# An antibody Fv against a plant cysteine proteinase inhibitor

Covering a surface where greasy side chains lie among acids, amides and exposed backbone is a chemical problem: burying carbon pays, but buried polar groups need partners to replace water. Here that surface spanned helix, strands and loops of a cysteine proteinase inhibitor from the Lamiales. All structures and binding outcomes below came from computation, and none was measured.

The target, possibly one domain of the protein: MAATTPSGGINPIEGFENSLEIECLARFAVDEYNKKQNALVLEFKKVLDAKQQLVAGFMYYLTLEVFDRVEKKKKECETKVWVKPDNSKELQEFKFFGDA

The starting Fv: VH: QVQLQQSGAELVKPGASVKISCKASGYDFTQHLLNWVKQRPGKGLEWIGQIAPGIGYTNYNGKFKGKATLTADKSSSTAYMQFSSLTSEDSAVYFCARATQLLSRGFDYWGQGTTLTVSS VL: DIQMTQTTSSLSASLGDRVSISCRASQDIDGLLNWYQQKPDGTVKLLIHYATTLQSGVPSRFSGSGFGTDYSLTITNLEQEDIATYFCQQAKGATVTFGAGTKLEIK

Backbone model:
Amino acid sequence: MAATTPSGGINPIEGFENSLEIECLARFAVDEYNKKQNALVLEFKKVLDAKQQLVAGFMYYLTLEVFDRVEKKKKECETKVWVKPDNSKELQEFKFFGDA
Amino acid sequence: QVQLQQSGAELVKPGASVKISCKASGYDFTQHLLNWVKQRPGKGLEWIGQIAPGIGYTNYNGKFKGKATLTADKSSSTAYMQFSSLTSEDSAVYFCARATQLLSRGFDYWGQGTTLTVSS
Amino acid sequence: DIQMTQTTSSLSASLGDRVSISCRASQDIDGLLNWYQQKPDGTVKLLIHYATTLQSGVPSRFSGSGFGTDYSLTITNLEQEDIATYFCQQAKGATVTFGAGTKLEIK
């Protein structure tokens, strides 16, 4: 079973470009990725897209631009962050779209 | 335009049950948490709980577990709060409120409030 | 549960004044703090979310600040329409809690 059953569909978050709250989620995702690598591999640069879905809590789908300090180049990634009903956060997915 | 329209004032006896409704319009009812808040005269605001309307998932303030039951009807875009075993301490104004989709989940639209009076 | 304390229950000020309303959480809430205005007729409006972000349609004379456990709502150029009770609310814990409110009066 997926982490949670959805209440509604996946929808764009209007104004995500200027949202401190979306940036907070993006930085959480990058930080969690780096923790799993035991290194500061990625630097967060920018949120490129943000969508959310109401579940038990909220599921956030973020497209990010990051800088890879090991490969020394910019990358785009898709990440999925679950904000649980108790407001704890969990990184669900972190995928790179290569070097495009 | 987002609107939350609540049912009218209720006058009930101790020990009774009551069901208050909150009809939503102007947005996709299933995409936002709907919250319920109690306000006694001259007192602050007390959160009762919330519901994810598309799936019926609820989260309650522990003080209201067993007292309040939250439900939602997707087809009519209406949320309900039912209280049981009413006492005079349940006399209050009750609001429904929509949460934003953001991390802070601020209550960006509120119903007009429903006054409940439990006469002893 | 996280307790929210607004130590000032009532505040009196003059038109055009600057006022600040304090709110303290019993533990760090990571900026997950919202401010509401309740007018005398009972209507409630979200003013500030995430401690500092002004809700759309709210006048810029309202602002929020703070971090950790200590937060403030500031109103500049106080107007007659600002007569209301102001509540803070935390969204960090699983149980939402509000401060007791601060009633603003114009003298």
């Amino acid at each position: 079973m997926a982490a949670t059953t959805p209440s509604g569909g996946i929808n764009p978050i209007e104004g995500f470009e200027n949202s401190l709250e979306i940036e907070c989620l993006a930085r959480f995702a990058v930080d969690e990725y780096n923790k799993k690598q035991n290194a500061l591999v990625l630097e967060f640069k920018k949120v490129l897209d943000a969508k959310q879905q109401l579940v038990a809590g909220f599921m956030y789908y973020l497209t990010l631009e990051v800088f890879d300090r090991v490969e020394k180049k910019k990358k785009e990634c898709e990440t999925k962050v679950w904000v649980k009903p108790d407001n704890s956060k969990e990184l669900q997915e972190f995928k790179f779209f290569g070097d495009a | 335009q987002v609107q939350l329209q609540q049912s009218g004032a209720e006058l009930v006896k101790p020990g009774a049950s009551v069901k208050i409704s909150c009809k939503a319009s102007g947005y996709d009812f299933t995409q936002h948490l709907l919250n319920w808040v109690k306000q006694r005269p001259g007192k602050g605001l007390e959160w009762i709980g919330q519901i994810a309307p598309g799936i019926g998932y609820t989260n309650y303030n522990g003080k209201f577990k067993g007292k309040a039951t939250l439900t939602a009807d997707k087809s009519s875009s209406t949320a309900y709060m039912q209280f049981s075993s009413l006492t005079s301490e349940d006399s209050a104004v009750y609001f429904c409120a929509r949460a934003t989709q953001l991390l802070s989940r601020g209550f960006d639209y509120w119903g007009q409030g429903t006054t409940l009076t439990v006469s002893s | 549960d996280i307790q929210m304390t607004q130590t000032t229950s009532s505040l009196s000020a003059s038109l055009g004044d600057r006022v600040s309303i304090s709110c303290r959480a019993s533990q760090d809430i990571d900026g997950l703090l919202n401010w509401y205005q309740q007018k005398p007729d009972g209507t409630v409006k979200l003013l500030i979310h995430y401690a500092t972000t002004l809700q759309s349609g709210v006048p810029s004379r309202f602002s929020g600040s703070g971090f950790g456990t200590d937060y403030s709502l500031t109103i500049t150029n106080l107007e007659q329409e600002d007569i209301a009770t102001y509540f803070c609310q935390q969204a960090k814990g699983a149980t939402v809690t509000f401060g007791a409110g601060t009633k603003l009066e114009i003298k």

Numbering ran sequentially along each chain, without an antibody numbering scheme. Binder residues are marked VH or VL, and all others belong to the target. Each mutant was built on and compared with the current lead, initially the starting Fv.

## CDR-H2 and the target's N-terminal loop

Predicted affinity fell sharply after two VH substitutions, G to E at position 54 and I to V at position 55. VH G54 had hydrogen-bonded through its backbone to S7, whereas the glutamate rested against G8. The shorter valine touched P6 and S7 but missed T5 and V55, which isoleucine had reached. VH T30 also lost its bond to S7, and VH Y57 its contact with A56. The pair may have unsettled this edge of the interface, and neither was kept.

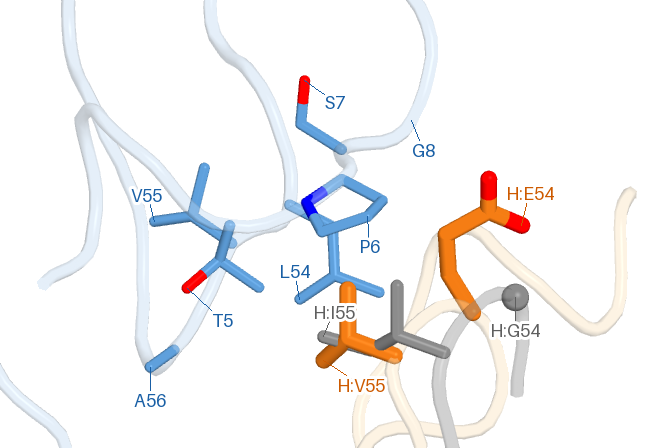
VH G to E at position 54 and I to V at position 55 near target S7, G8 and V55, with old side chains gray, new ones orange and target residues blue. Dashes in these pictures mark polar contacts in a single prediction; some don't hold up in repeat predictions, and the text doesn't count them.

## CDR-H3 and the target helix

Modelled binding improved after L to P at VH position 103. Leucine had touched C24 and V83 and made a backbone hydrogen bond to E21. Proline, which has no backbone NH, gave up that bond and lay against E21, L25 and Y60. Its compact ring probably suited this surface and may have stiffened the loop. This mutant became the current lead.

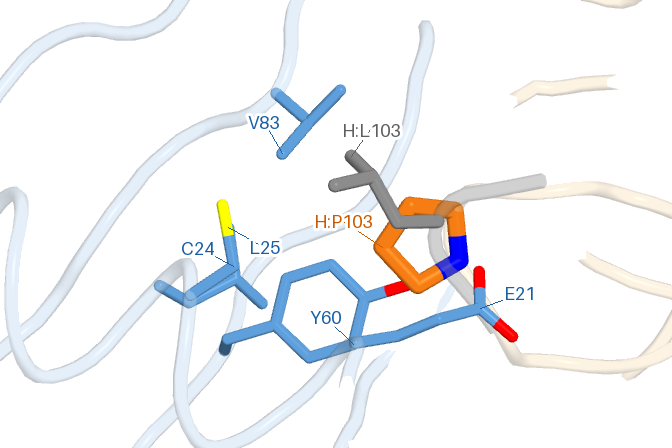
VH L to P at position 103 among target E21, C24, L25, Y60 and V83.

## The loops flanking CDR-H3

G to S at VL position 93 had a roughly neutral influence on predicted binding. The glycine's backbone bond to N87 disappeared, and serine only grazed P85 and D86. Bonds from VH R105 to N87 and from VH T30 to G8 also went, so the contacts did not explain the even result. The current lead kept glycine.

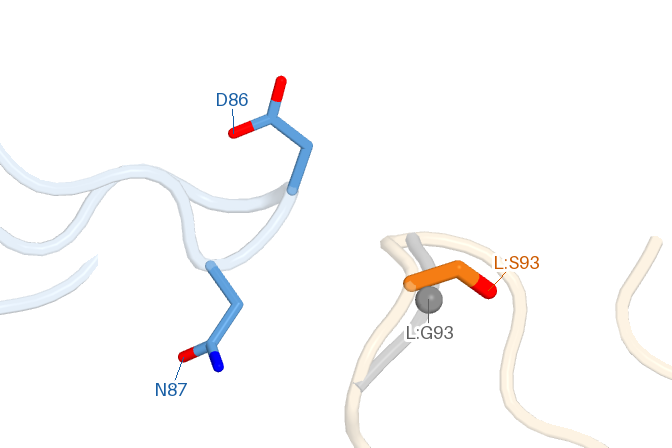
VL G to S at position 93 beside target D86 and N87.

The next mutant combined Q to Y at VH position 31, L to F at VH position 33 and T to S at VL position 53, and computed binding improved. VH Y31 exchanged glutamine's hydrogen bond to N11 for packing against it, and its backbone bonded to Q52. VH F33 retained leucine's contacts with L54 and F58 and added G57, whose lack of a side chain could leave room for a flat ring. VL S53 brushed L20, where threonine had made no lasting contact. Elsewhere, VH Q101 gained a bond to the P12 backbone, while VH T30 let go of S7 and G8. Credit could not be divided, and all three substitutions entered the current lead.

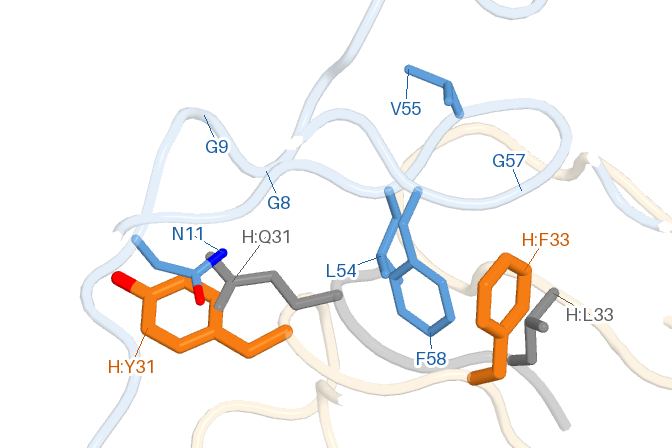
VH Q to Y at position 31 and L to F at position 33 near target N11, L54, G57 and F58.

## Side chains around the hairpin and helix

With Y to N at VH position 57 and Y to K at VL position 50, predicted binding weakened greatly. VH Y57 had covered V55 and A56 in the target's hairpin turn, and asparagine found no stable partner. VL K50 still touched E21 but lost tyrosine's contact with L20, and formed no salt bridge despite its charge. Lost nonpolar coverage was a plausible cause, and both tyrosines stayed.

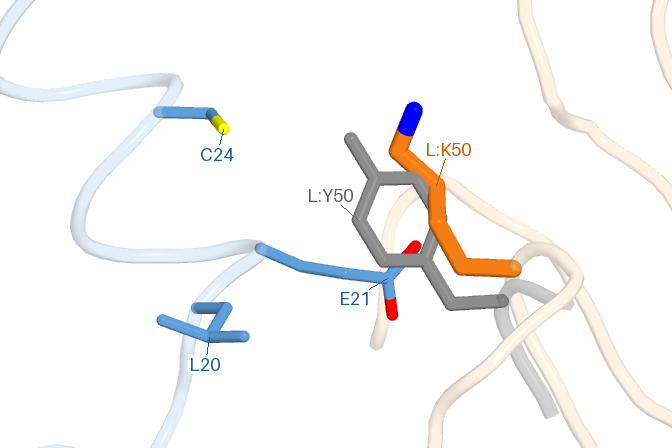
VL Y to K at position 50 beside target L20, E21 and C24.

Predicted affinity was much reduced after two VH reversions, Y to Q at position 31 and P to L at position 103. Glutamine hydrogen-bonded to N11 and the G9 backbone, but the bond to Q52 went. Leucine recovered its bond to E21 and its contacts with C24 and V83 while leaving Y60. Restoring hydrogen bonds was evidently not enough, and the current lead stood.

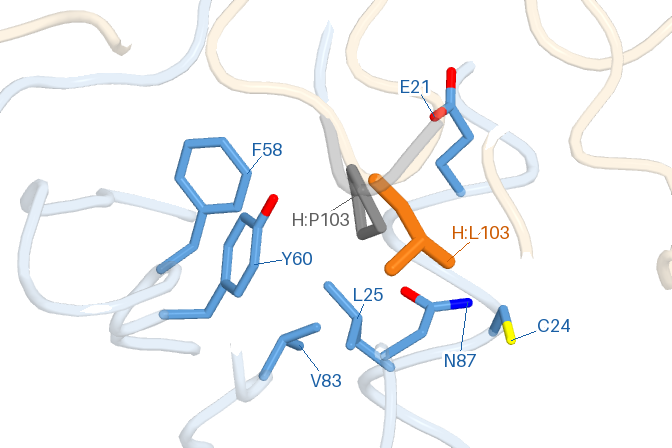
VH P to L at position 103 among target E21, C24, Y60 and V83.

Modelled binding dropped steeply after Y to R at VH position 57. Arginine lay against L54 instead of V55 and A56, and VH F33 lost touch with G57. This lone substitution suggested that the nonpolar turn preferred a broad ring to a flexible, charged chain. It was discarded.

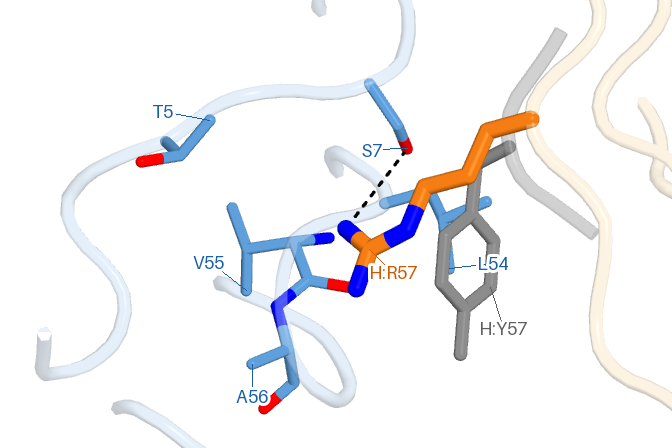
VH Y to R at position 57 near target L54, V55 and A56, with the old binder laid onto the new pose.

Together, G to H at VH position 54, R to N at VH position 105 and G to P at VL position 93 strongly disfavored predicted binding. Histidine leaned on G8, where glycine had only skimmed S7. Asparagine lost the contact with F58 that arginine's long chain had supplied, and proline stayed peripheral, near P85. Contacts with Q52, A56 and G57 also lapsed, suggesting a wider disturbance. None was carried forward.

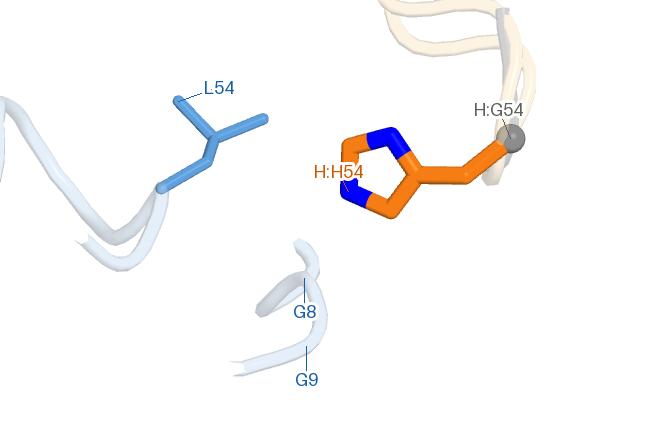
VH G to H at position 54 near target G8, G9 and L54, with the old binder laid onto the new pose.

Another mutant carried S to R at VH position 104, R to Y at VH position 105 and Y to N at VL position 50, and computed binding worsened greatly. VH S104 had held E21 through both backbone and hydroxyl, whereas arginine reached toward N87 and the backbone of K84 and P85. VH Y105 left F58 and scarcely met E21, and VL N50 lost both L20 and E21. The new bonds apparently could not compensate for releasing the helix, and the current lead was unchanged.

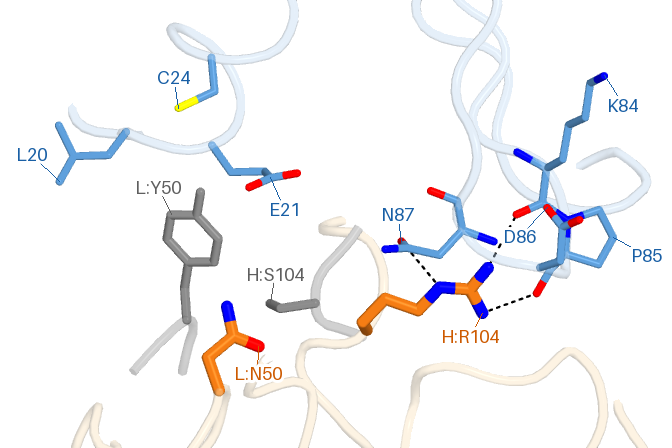
VH S to R at position 104 and VL Y to N at position 50 with target L20, E21, K84, P85 and N87.

With F to L at VH position 33, L to N at VL position 32 and G to S at VL position 93, predicted binding weakened. VH L33 kept L54 and F58 but lost G57. VL N32 hardly reached N87, against which leucine had rested, and VL A91 lost its bond there. VL S93 made no lasting contact. Since that serine had been neutral in an earlier background, the other two substitutions were likelier causes. None was kept.

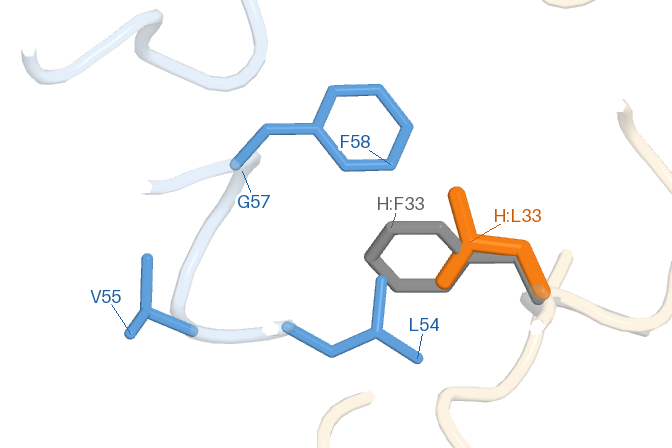
VH F to L at position 33 beside target L54, V55, G57 and F58.

## VH side chains across the site

Predicted affinity collapsed after three VH substitutions: Y to G at position 31, F to A at position 33 and L to G at position 102. The original side chains had covered N11, the hairpin, and E21 and I22 of the helix, respectively. No reliable bound arrangement emerged, so new contacts could not be assigned. Too much packing surface had probably gone at once, and the mutant was dropped.

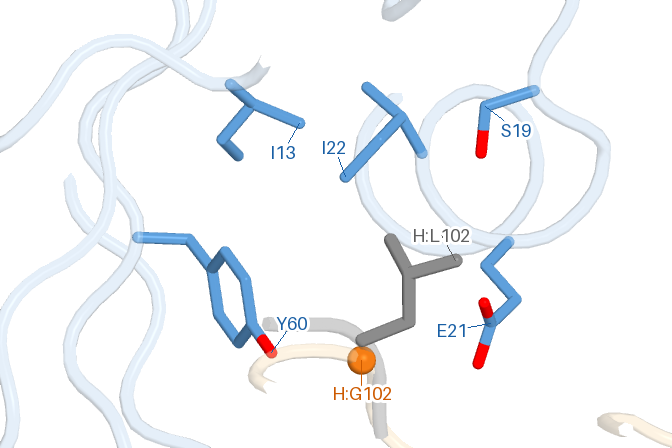
VH L to G at position 102 near target I13, E21, I22 and Y60.

Modelled binding was far poorer after G to V at position 54, I to F at position 55 and Y to S at position 57, all in VH. Valine met G8 and L54, and phenylalanine exchanged S7 for P6, L54 and V55. Serine, however, lost tyrosine's hold on the turn, and VH A52 left L54. The added bulk seemingly could not replace those contacts, and the current lead remained.

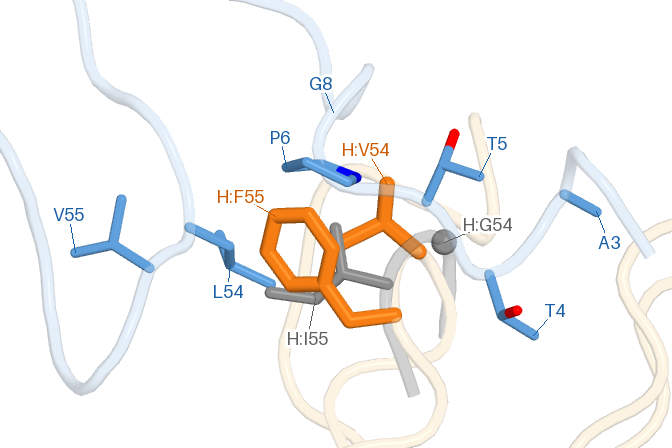
VH G to V at position 54 and I to F at position 55 near target P6, G8, L54 and V55.

P to N at VH position 103, paired with H to V at VL position 49, heavily disfavored predicted binding. Asparagine left E21 for F58 and V83, bonding to N87 and, through its backbone, to Y60. Valine lost histidine's faint contact with E21, and VH Q101 lost its bond to P12. CDR-H3 may have shifted without proline's constraint, although the VL substitution could also have contributed. Neither was retained.

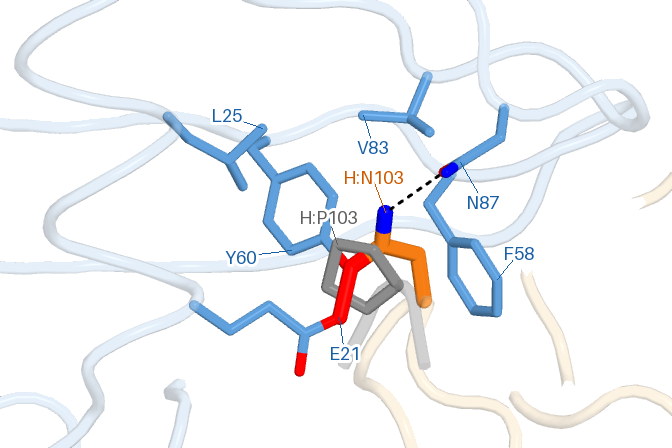
VH P to N at position 103 among target E21, F58, Y60, V83 and N87.

For L to W at VH position 102, computed binding was much worse. Leucine had fitted against E21 and I22. Tryptophan lost I22, spread across E21, L25, F58, Y60 and V83, and bonded to N87. Meanwhile VH Q101 lost its bonds to P12 and Y60, and VH Y31 its bond to Q52. The large ring probably displaced its neighbors, and leucine stayed.

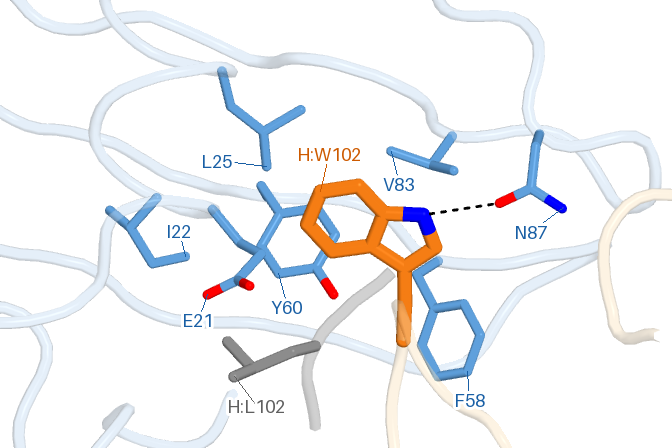
VH L to W at position 102 among target E21, I22, L25, F58 and Y60.

With G to D at VH position 54 and Q to K at VH position 101, predicted binding improved. Aspartate sat against G8 and hydrogen-bonded to its backbone, which glutamate, histidine and valine had not done. Lysine preserved glutamine's contacts with P12, I13, Q52 and Y60, adding a hydrogen bond to N11 and a salt bridge to E14. Both appeared to add polar partners without disrupting packing, though neither was tested alone. Both entered the current lead.

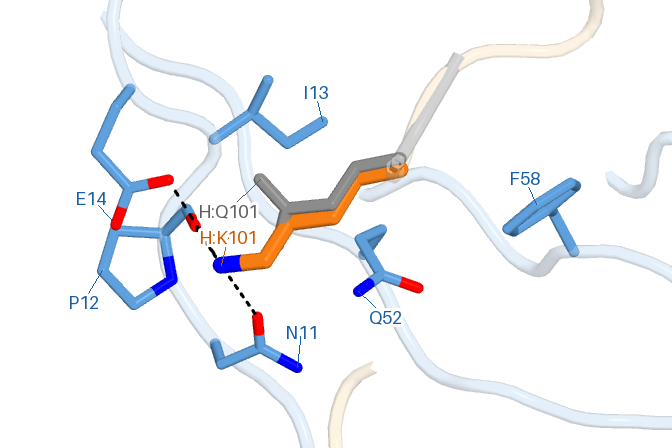
VH Q to K at position 101 among target N11, P12, I13, E14 and Q52.

## The whole interface

That mutant was the best overall, with a confidently modelled interface and far better predicted binding than the starting Fv. It carried VH Y31, F33, D54, K101 and P103, together with VL S53.

Its sequences: VH: QVQLQQSGAELVKPGASVKISCKASGYDFTYHFLNWVKQRPGKGLEWIGQIAPDIGYTNYNGKFKGKATLTADKSSSTAYMQFSSLTSEDSAVYFCARATKLPSRGFDYWGQGTTLTVSS VL: DIQMTQTTSSLSASLGDRVSISCRASQDIDGLLNWYQQKPDGTVKLLIHYATSLQSGVPSRFSGSGFGTDYSLTITNLEQEDIATYFCQQAKGATVTFGAGTKLEIK

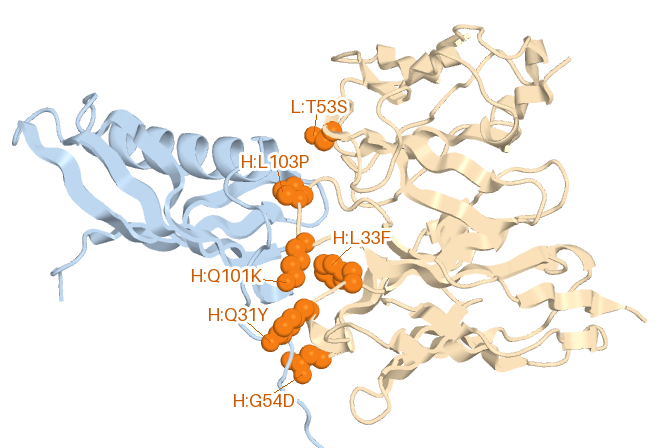
The final complex, with the target pale blue, the binder pale orange and side chains that differ from the start as orange spheres.

Against the helix, the predictions favored a medium aliphatic side chain at VH 102 and proline at VH 103, the latter supported by a single substitution. The favored designs also kept VH S104 bonded to E21 and VL Y50 over L20 and E21. Along the hairpin from L54 to F58, they had aromatic rings at VH 33 and 57 and a long arginine at VH 105, while VL L32 and A91 met N87. Toward the N-terminus, the predictions favored tyrosine at VH 31 over N11, a short acid at VH 54 facing the G8 backbone and lysine at VH 101 reaching E14, although each was introduced alongside other substitutions.

They disfavored replacing VH Y57 with smaller polar or charged residues, enlarging VH L102 to tryptophan, and stripping several packing side chains together. Extra contacts tended not to help predicted binding when they cost the established hold on the helix, the hairpin or their polar neighbors.